User: A phenylalanine sits on a helix beside a strand edge of the target, a DUF218 domain-containing protein from Teratosphaeriaceae. How does a minibinder meet this site?

Target sequence: MLFGGRTLTSHTSEAGGYNRILHALTQNKLVPSPAFPSVEEEHATDSYQNLLFSILRFRDLVGRYPEDVIVVTHAFKERRFLELHAPAIKWPPGRIRVQRVNPPFTLEDLQQTQRMEHKRAYEPFVRDPYGVRSPLADKRKARNWDPAIAGSLAVHASVKQLLEWSGGETGRETFPGSLPWEEI

Starting binder: MKTYLIHVIYIDKNGKERERLLIIDEDFVDENGKIKVPNRELIKLMFSPDVVEVKVGGKVYRKEDFD

Backbone model:
């Protein structure tokens, strides 16, 4: 059972699900330690949104932005997080890292996956870092991205502006406003 | 898509409490919502040279317990 994380269980898992787990542990000292507490971020439809919306979800739950971020993911996603997504939101490079999990890939499977990832994700994000143009925008629409959700994600006005940012005339221009996480 | 978030509190070498966000790719979560990375390995990656103590879910871990 995912602790505090599944969408279907969210109406009970934040408060109700946690209480039931505590009761079970109280009643049986031989029950193994619970899994790590985790929560879901469920609105993101691509890896840019994964990074940004996870930071915003954290702020919403904790009351402040994280000091730093560790992304536990596939090796083939590392470049897009560090070279494209973090810079696009002006997240300081010293406050993010990627931790690769050792997957049981053969060398050939890894190389093929890297080629497909490069062509289908990395290259499009080079041209469209905010994912607001074809083909990235089309993929978001196909995954039921609802732009109206963006208004509910931001507490700060500058973050709301970032969520609406299109990359300027070229589609590649860095967001010009100051963001609250740039100060540390 | 679903991304799983873990709130990590750590104590640095100066004794200052800091907040860290751990983002877990959905590919490392099984059908039942269990994270495929062992808890011990997740805790190990939360340490760095400047981190002496990590708190996750009310449990406290120290770097020396993993040396």
């Amino acid at each position: 059972m995912l602790f505090g994380g599944r969408t279907l269980t969210s109406h009970t898992s934040e408060a109700g699900g946690y209480n039931r787990i505590l009761h079970a542990l109280t009643q049986n000292k031989l029950v193994p330690s619970p899994a790590f507490p985790s929560v879901e971020e469920e609105h993101a439809t691509d890896s840019y949104q994964n990074l940004l919306f996870s930071i915003l979800r954290f702020r919403d739950l904790v009351g402040r932005y994280p000091e730093d971020v560790i992304v536990v993911t596939h090796a083939f996603k590392e470049r897009r997080f560090l070279e494209l997504h973090a810079p696009a939101i002006k997240w300081p490079p010293g406050r993010i890292r990627v931790q690769r999990v050792n997957p049981p890939f053969t060398l050939e499977d890894l190389q093929q996956t890297q080629r497909m990832e490069h062509k289908r994700a990395y290259e499009p994000f080079v041209r469209d870092p905010y994912g607001v143009r074809s083909p990235l925008a089309d993929k978001r629409k196909a995954r039921n991205w609802d732009p109206a959700i963006a208004g509910s994600l931001a507490v700060h006005a500058s973050v709301k502006q970032l969520l609406e940012w299109s990359g300027g005339e070229t589609g590649r221009e860095t967001f010009p406003g100051s963001l609250p996480w740039e100060e540390i | 898509m679903k991304t799983y978030l873990i709130h990590v509190i750590y104590i640095d070498k100066n004794g200052k409490e800091r907040e860290r966000l751990l983002i877990i790719d959905e590919d490392f979560v099984d059908e039942n919502g269990k994270i495929k990375v062992p808890n011990r390995e997740l805790i190990k990656l939360m340490f760095s040279p400047d981190v002496v103590e990590v708190k996750v879910g009310g449990k406290v871990y120290r770097k020396e317990d993993f040396d």

Expert: The binder's first two strands pair with target strands around Val39 and Ile70, placing side chains against the target's Ser54 and Phe58. All structures and outcomes here are computed, not measured.

User: The first trial changes binder leucine 21 to tryptophan. The leucine touches target Ser54, Ile55, Phe58, Pro66 and Val69. What happens?

Expert: It ranks worse than the start. Tryptophan hydrogen-bonds to the Ser54 backbone but loses Ile55, and the binder shifts, suggesting the ring is too bulky.

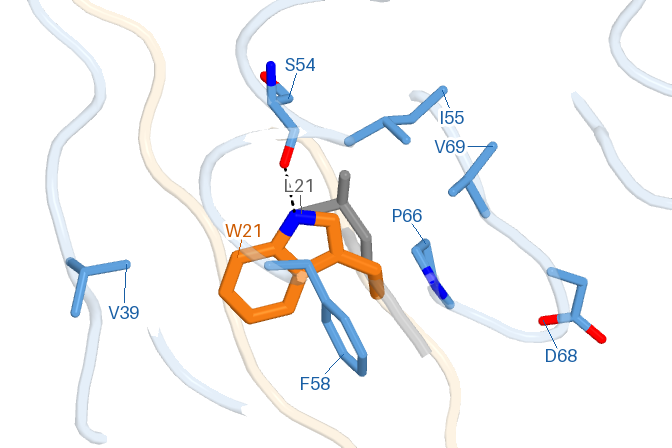
Leucine 21 to tryptophan near Ser54 and Phe58, with the old side chain gray, the new one orange and target residues blue. Only one of the repeated predictions is pictured each time, with dashes for its possible hydrogen bonds; the text counts only contacts that most of the models share.

User: What about leucine 22 to arginine, where the leucine rests on target Ile70 and Val72?

Expert: This is predicted to be deleterious. Arginine keeps only Val72, and its charge probably suits this nonpolar surface poorly.

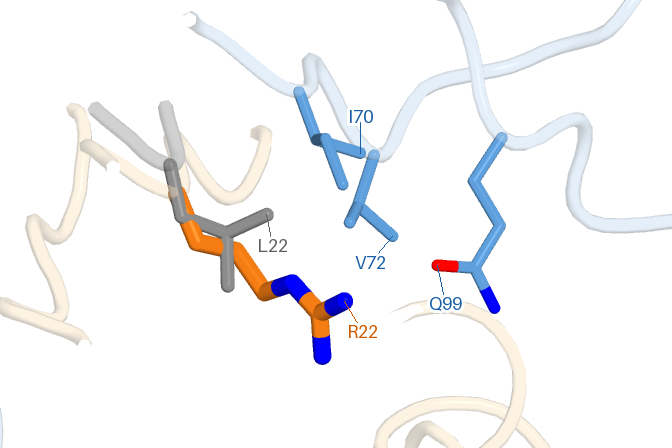
Leucine 22 to arginine beside target Ile70 and Val72.

User: And leucine 21 to isoleucine, with valine 56 to isoleucine? The valine touches target Phe36.

Expert: The pair is expected to enhance affinity and becomes the working design. Binder Ile21 gives up Ile55, while Ile56 reaches target Pro37 as well as Phe36. That extra nonpolar contact may help, but the trial cannot separate the substitutions.

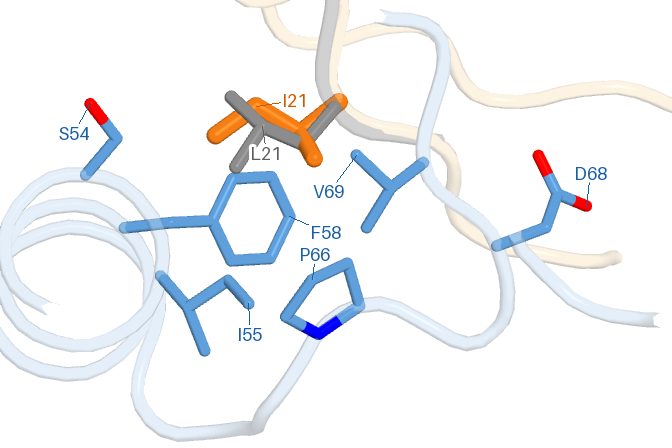
Leucine 21 to isoleucine among target Ser54, Ile55 and Phe58.

User: Methionine 1 to leucine? The methionine lies against target Thr45 and Asp46, its backbone bonded to Ala44 and Asn50.

Expert: The change is predicted to be neutral and is not kept. Leucine makes the same contacts, so methionine's sulfur seems unimportant.

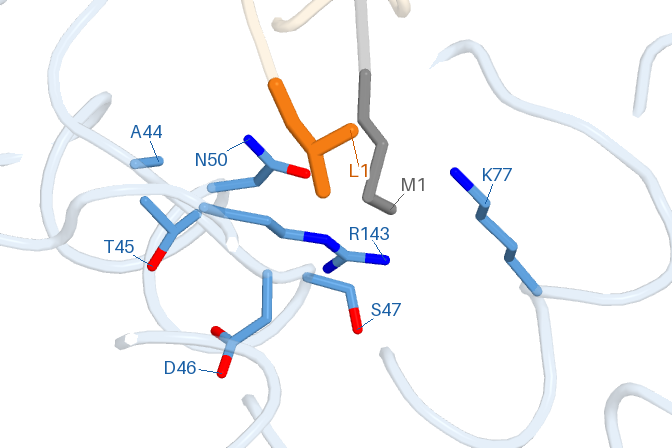
Methionine 1 to leucine near target Ala44, Thr45 and Asp46.

User: Isoleucine 23 to proline, with leucine 45 to methionine? Binder Ile23 pairs with target Ile70 and Val72, and Leu45 touches both, plus Gln99.

Expert: This scores below the working design. Proline has no amide hydrogen and loses the backbone bond to Ile70, while methionine loses Ile70 and Val72. Either could be responsible.

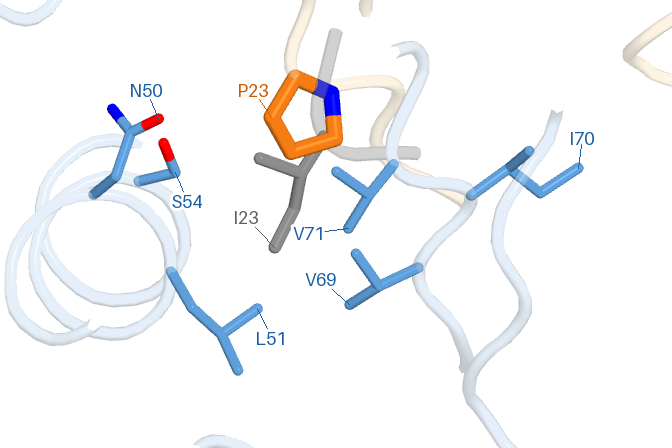
Isoleucine 23 to proline by target Ser54, Val69 and Ile70.

User: Isoleucine 24 to leucine, where the isoleucine touches target Val72?

Expert: It is expected to reduce affinity. Leucine still touches Val72, though the binder shifts. Isoleucine's branching near the backbone may suit the strand better.

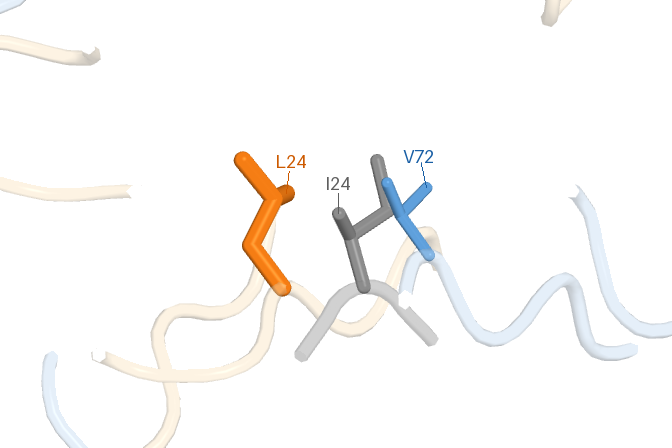
Isoleucine 24 to leucine against target Val72.

User: Lysine 2 to alanine, leucine 5 to glutamine and arginine 20 to glutamate? Binder Lys2 and Arg20 form salt bridges with target Glu40 and Asp68, and Leu5 touches Val39, Glu41, Ser54 and Arg57.

Expert: The combination ranks far worse. Both salt bridges vanish, binder Glu20 puts a negative charge beside Asp68, and Gln5 brings a polar group against Val39. All may contribute.

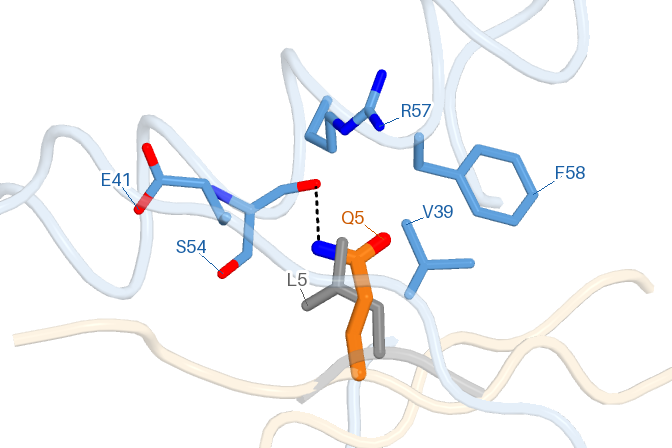
Leucine 5 to glutamine among target Val39, Ser54 and Arg57.

User: Glutamate 19 to histidine, asparagine 39 to glutamate and leucine 45 to tyrosine? Binder Glu19 forms a salt bridge with target Arg64, Asn39 has no steady partner, and Leu45 touches Ile70, Val72 and Gln99.

Expert: Together they are predicted to be advantageous, and all carry forward. Histidine touches Arg64 without the salt bridge, glutamate meets Phe36, and tyrosine keeps Val72 and Gln99. The binder shifts and gains other contacts, so no single cause stands out.

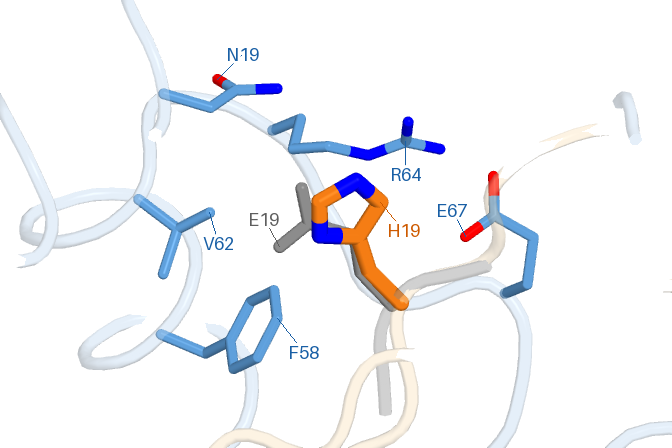
Glutamate 19 to histidine near target Arg64 and Glu67, with the old binder laid onto the new pose.

User: Tyrosine 4 to phenylalanine, leucine 5 to tryptophan and histidine 7 to alanine? Binder Tyr4 touches target Ser38 and Glu40, Leu5 touches Val39, Ser54 and Arg57, and His7 touches Phe58 and Val62.

Expert: They are predicted to be tolerated, leaving the working design unchanged. Phenylalanine adds target Val31 and Val39, tryptophan adds Phe58 and Leu61, and alanine loses Val62. Gains and losses may cancel.

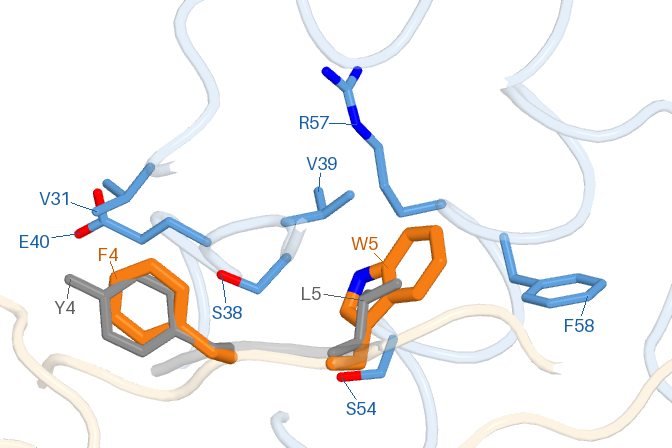
Leucine 5 to tryptophan and tyrosine 4 to phenylalanine near target Val39, Glu40 and Phe58.

User: Leucine 22 to valine, with the leucine on target Ile70 and Val72?

Expert: Valine scores above leucine and joins the working design. It touches only Ile70, but the binder shifts and its Met1 regains target Ala44, Thr45 and Asp46. A compact, strand-favoring residue may seat the binder better.

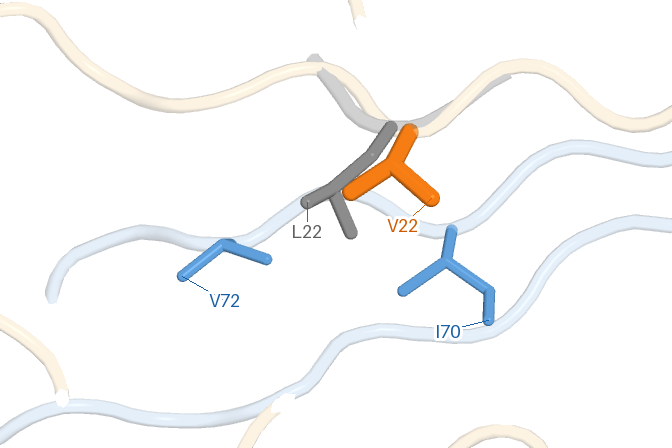
Leucine 22 to valine beside target Ile70 and Val72.

User: Isoleucine 11 to tryptophan, with isoleucine 21 to tryptophan? Binder Ile11 has no lasting contact, while Ile21 touches target Ser54, Phe58, Pro66 and Val69.

Expert: A large loss of affinity is expected. Binder Trp11 finds no steady partner, and Trp21 loses Val69. Crowding at 21 would match the first trial, though Trp11 may contribute.

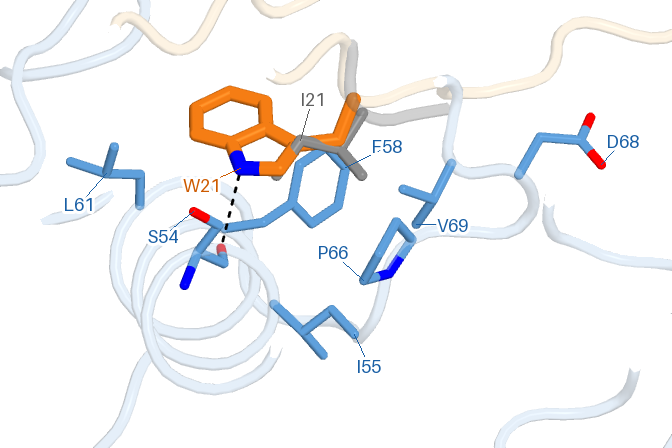
Isoleucine 21 to tryptophan near target Ser54, Phe58 and Val69.

User: Lysine 2 to isoleucine and threonine 3 to tyrosine? The lysine forms a salt bridge with target Glu40, and the threonine hydrogen-bonds to Ser54.

Expert: The pair is predicted to be damaging. Tyrosine reaches target Ala44, but both polar interactions disappear, which plausibly outweighs that gain.

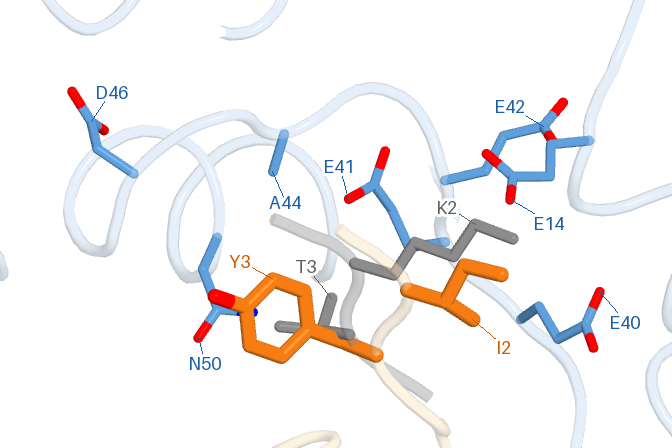
Threonine 3 to tyrosine and lysine 2 to isoleucine near target Glu40, Ala44 and Asn50.

User: Tyrosine 10 to lysine? The tyrosine lies against target Asp68 and hydrogen-bonds to it.

Expert: Lysine ranks worse. It forms a salt bridge with Asp68, but binder Arg18 loses its own with target Glu67. The new charge pair may not repay that loss and the missing ring.

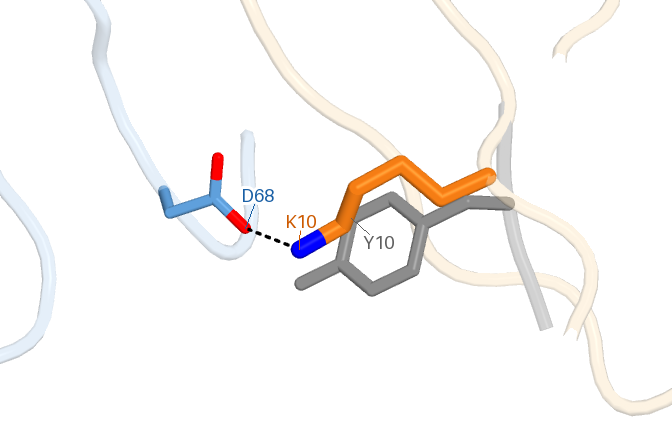
Tyrosine 10 to lysine beside target Asp68.

User: Leucine 5 to tryptophan, glutamate 17 to arginine and arginine 20 to asparagine? Binder Leu5 touches target Val39, Ser54 and Arg57, Glu17 grazes Glu67, and Arg20 contacts Asp68 and Ile70.

Expert: These score below the working design. Tryptophan again reaches Phe58 and Leu61, and the new arginine only brushes Glu67. Asparagine loses Ile70 and the Asp68 salt bridge, making it a plausible but unproven cause.

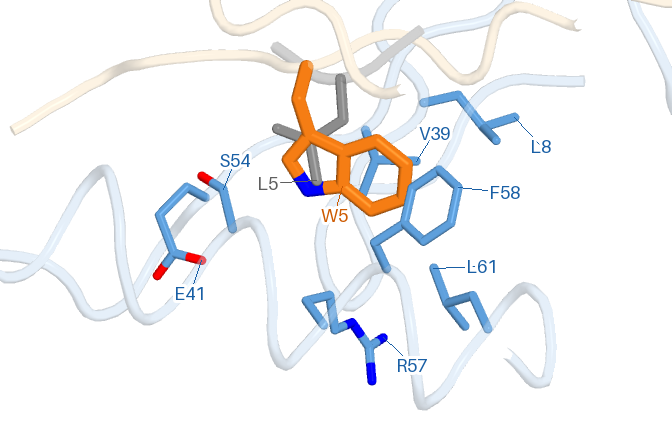
Leucine 5 to tryptophan near target Val39, Phe58 and Leu61.

User: Isoleucine 21 to tyrosine, at the spot lined by target Ser54, Phe58, Pro66 and Val69?

Expert: This is predicted to be strongly deleterious. Tyrosine loses Val69 and the binder shifts, again suggesting too little room for a ring.

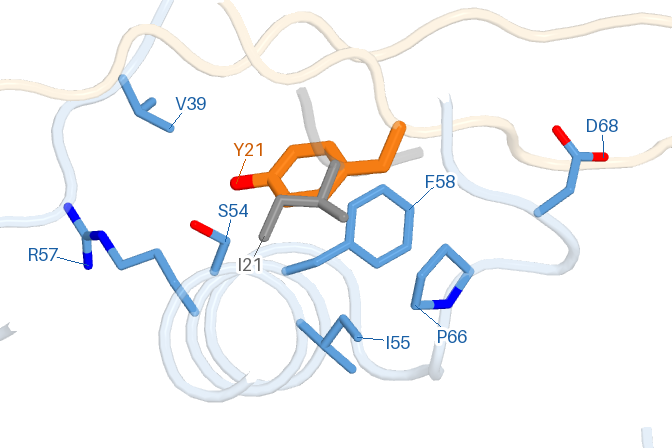
Isoleucine 21 to tyrosine among target Ser54, Phe58 and Pro66.

User: Isoleucine 24 to asparagine, where isoleucine meets target Val72?

Expert: It is expected to reduce affinity sharply. Asparagine scarcely reaches Val72, and its polar amide probably suits both that surface and the strand poorly.

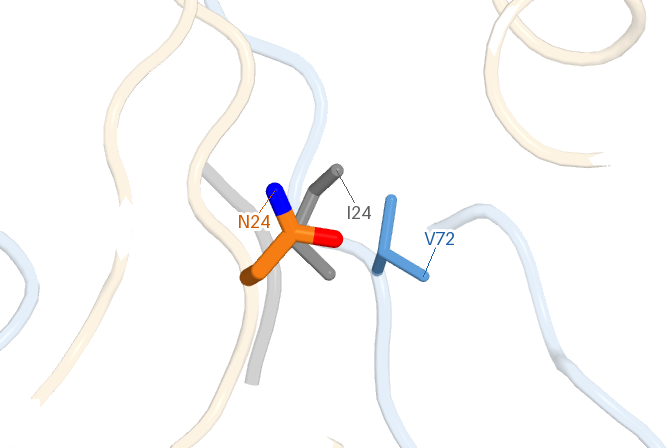
Isoleucine 24 to asparagine beside target Val72.

User: And isoleucine 21 to leucine, against target Ser54, Phe58, Pro66 and Val69?

Expert: It ranks about the same, so isoleucine stays. Leucine keeps those contacts and regains Ile55. Either seems to fit, hinting that the earlier paired gain owed more to binder Ile56.

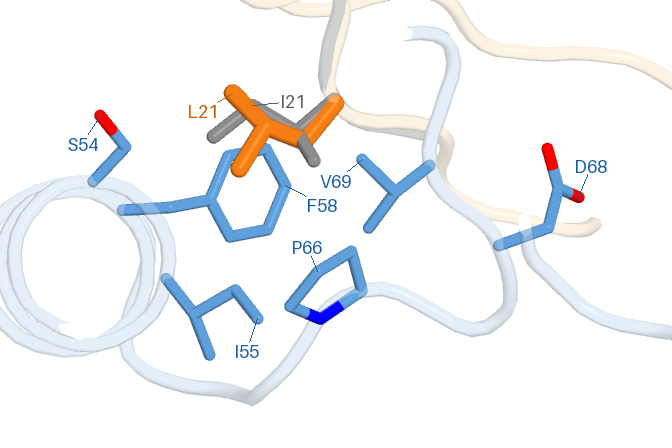
Isoleucine 21 to leucine near target Ile55, Phe58 and Val69.

User: Which design is best overall?

Expert: The one carrying His19, Ile21, Val22, Glu39, Tyr45 and Ile56. It ranks far better than the start, with a confidently predicted interface.

Final binder: MKTYLIHVIYIDKNGKERHRIVIIDEDFVDENGKIKVPERELIKYMFSPDVVEVKIGGKVYRKEDFD

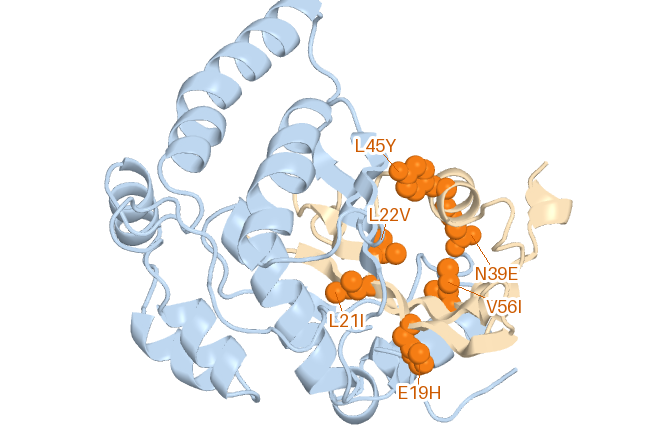
The final complex, with the target pale blue, the binder pale orange and side chains that differ from the start as orange spheres.

User: What does this target want from a binder?

Expert: The predictions favor backbone pairing on both sides: binder positions 3 and 5 with target Glu41 and Val39, and positions 19 to 25 with the stretch from Glu67 to Val72. They favor isoleucine or leucine at binder position 21 beside target Phe58, valine at 22 over Ile70, isoleucine at 24 against Val72, and tyrosine at 10 by Asp68.

Support from grouped substitutions is less certain, but favors binder Lys2 and Arg20 opposite target Glu40 and Asp68, Thr3 by Ser54, Tyr45 by Gln99 and Ile56 on Phe36. The predictions argue against aromatic rings at binder position 21, arginine at 22, leucine or asparagine at 24, and probably proline in the paired strand.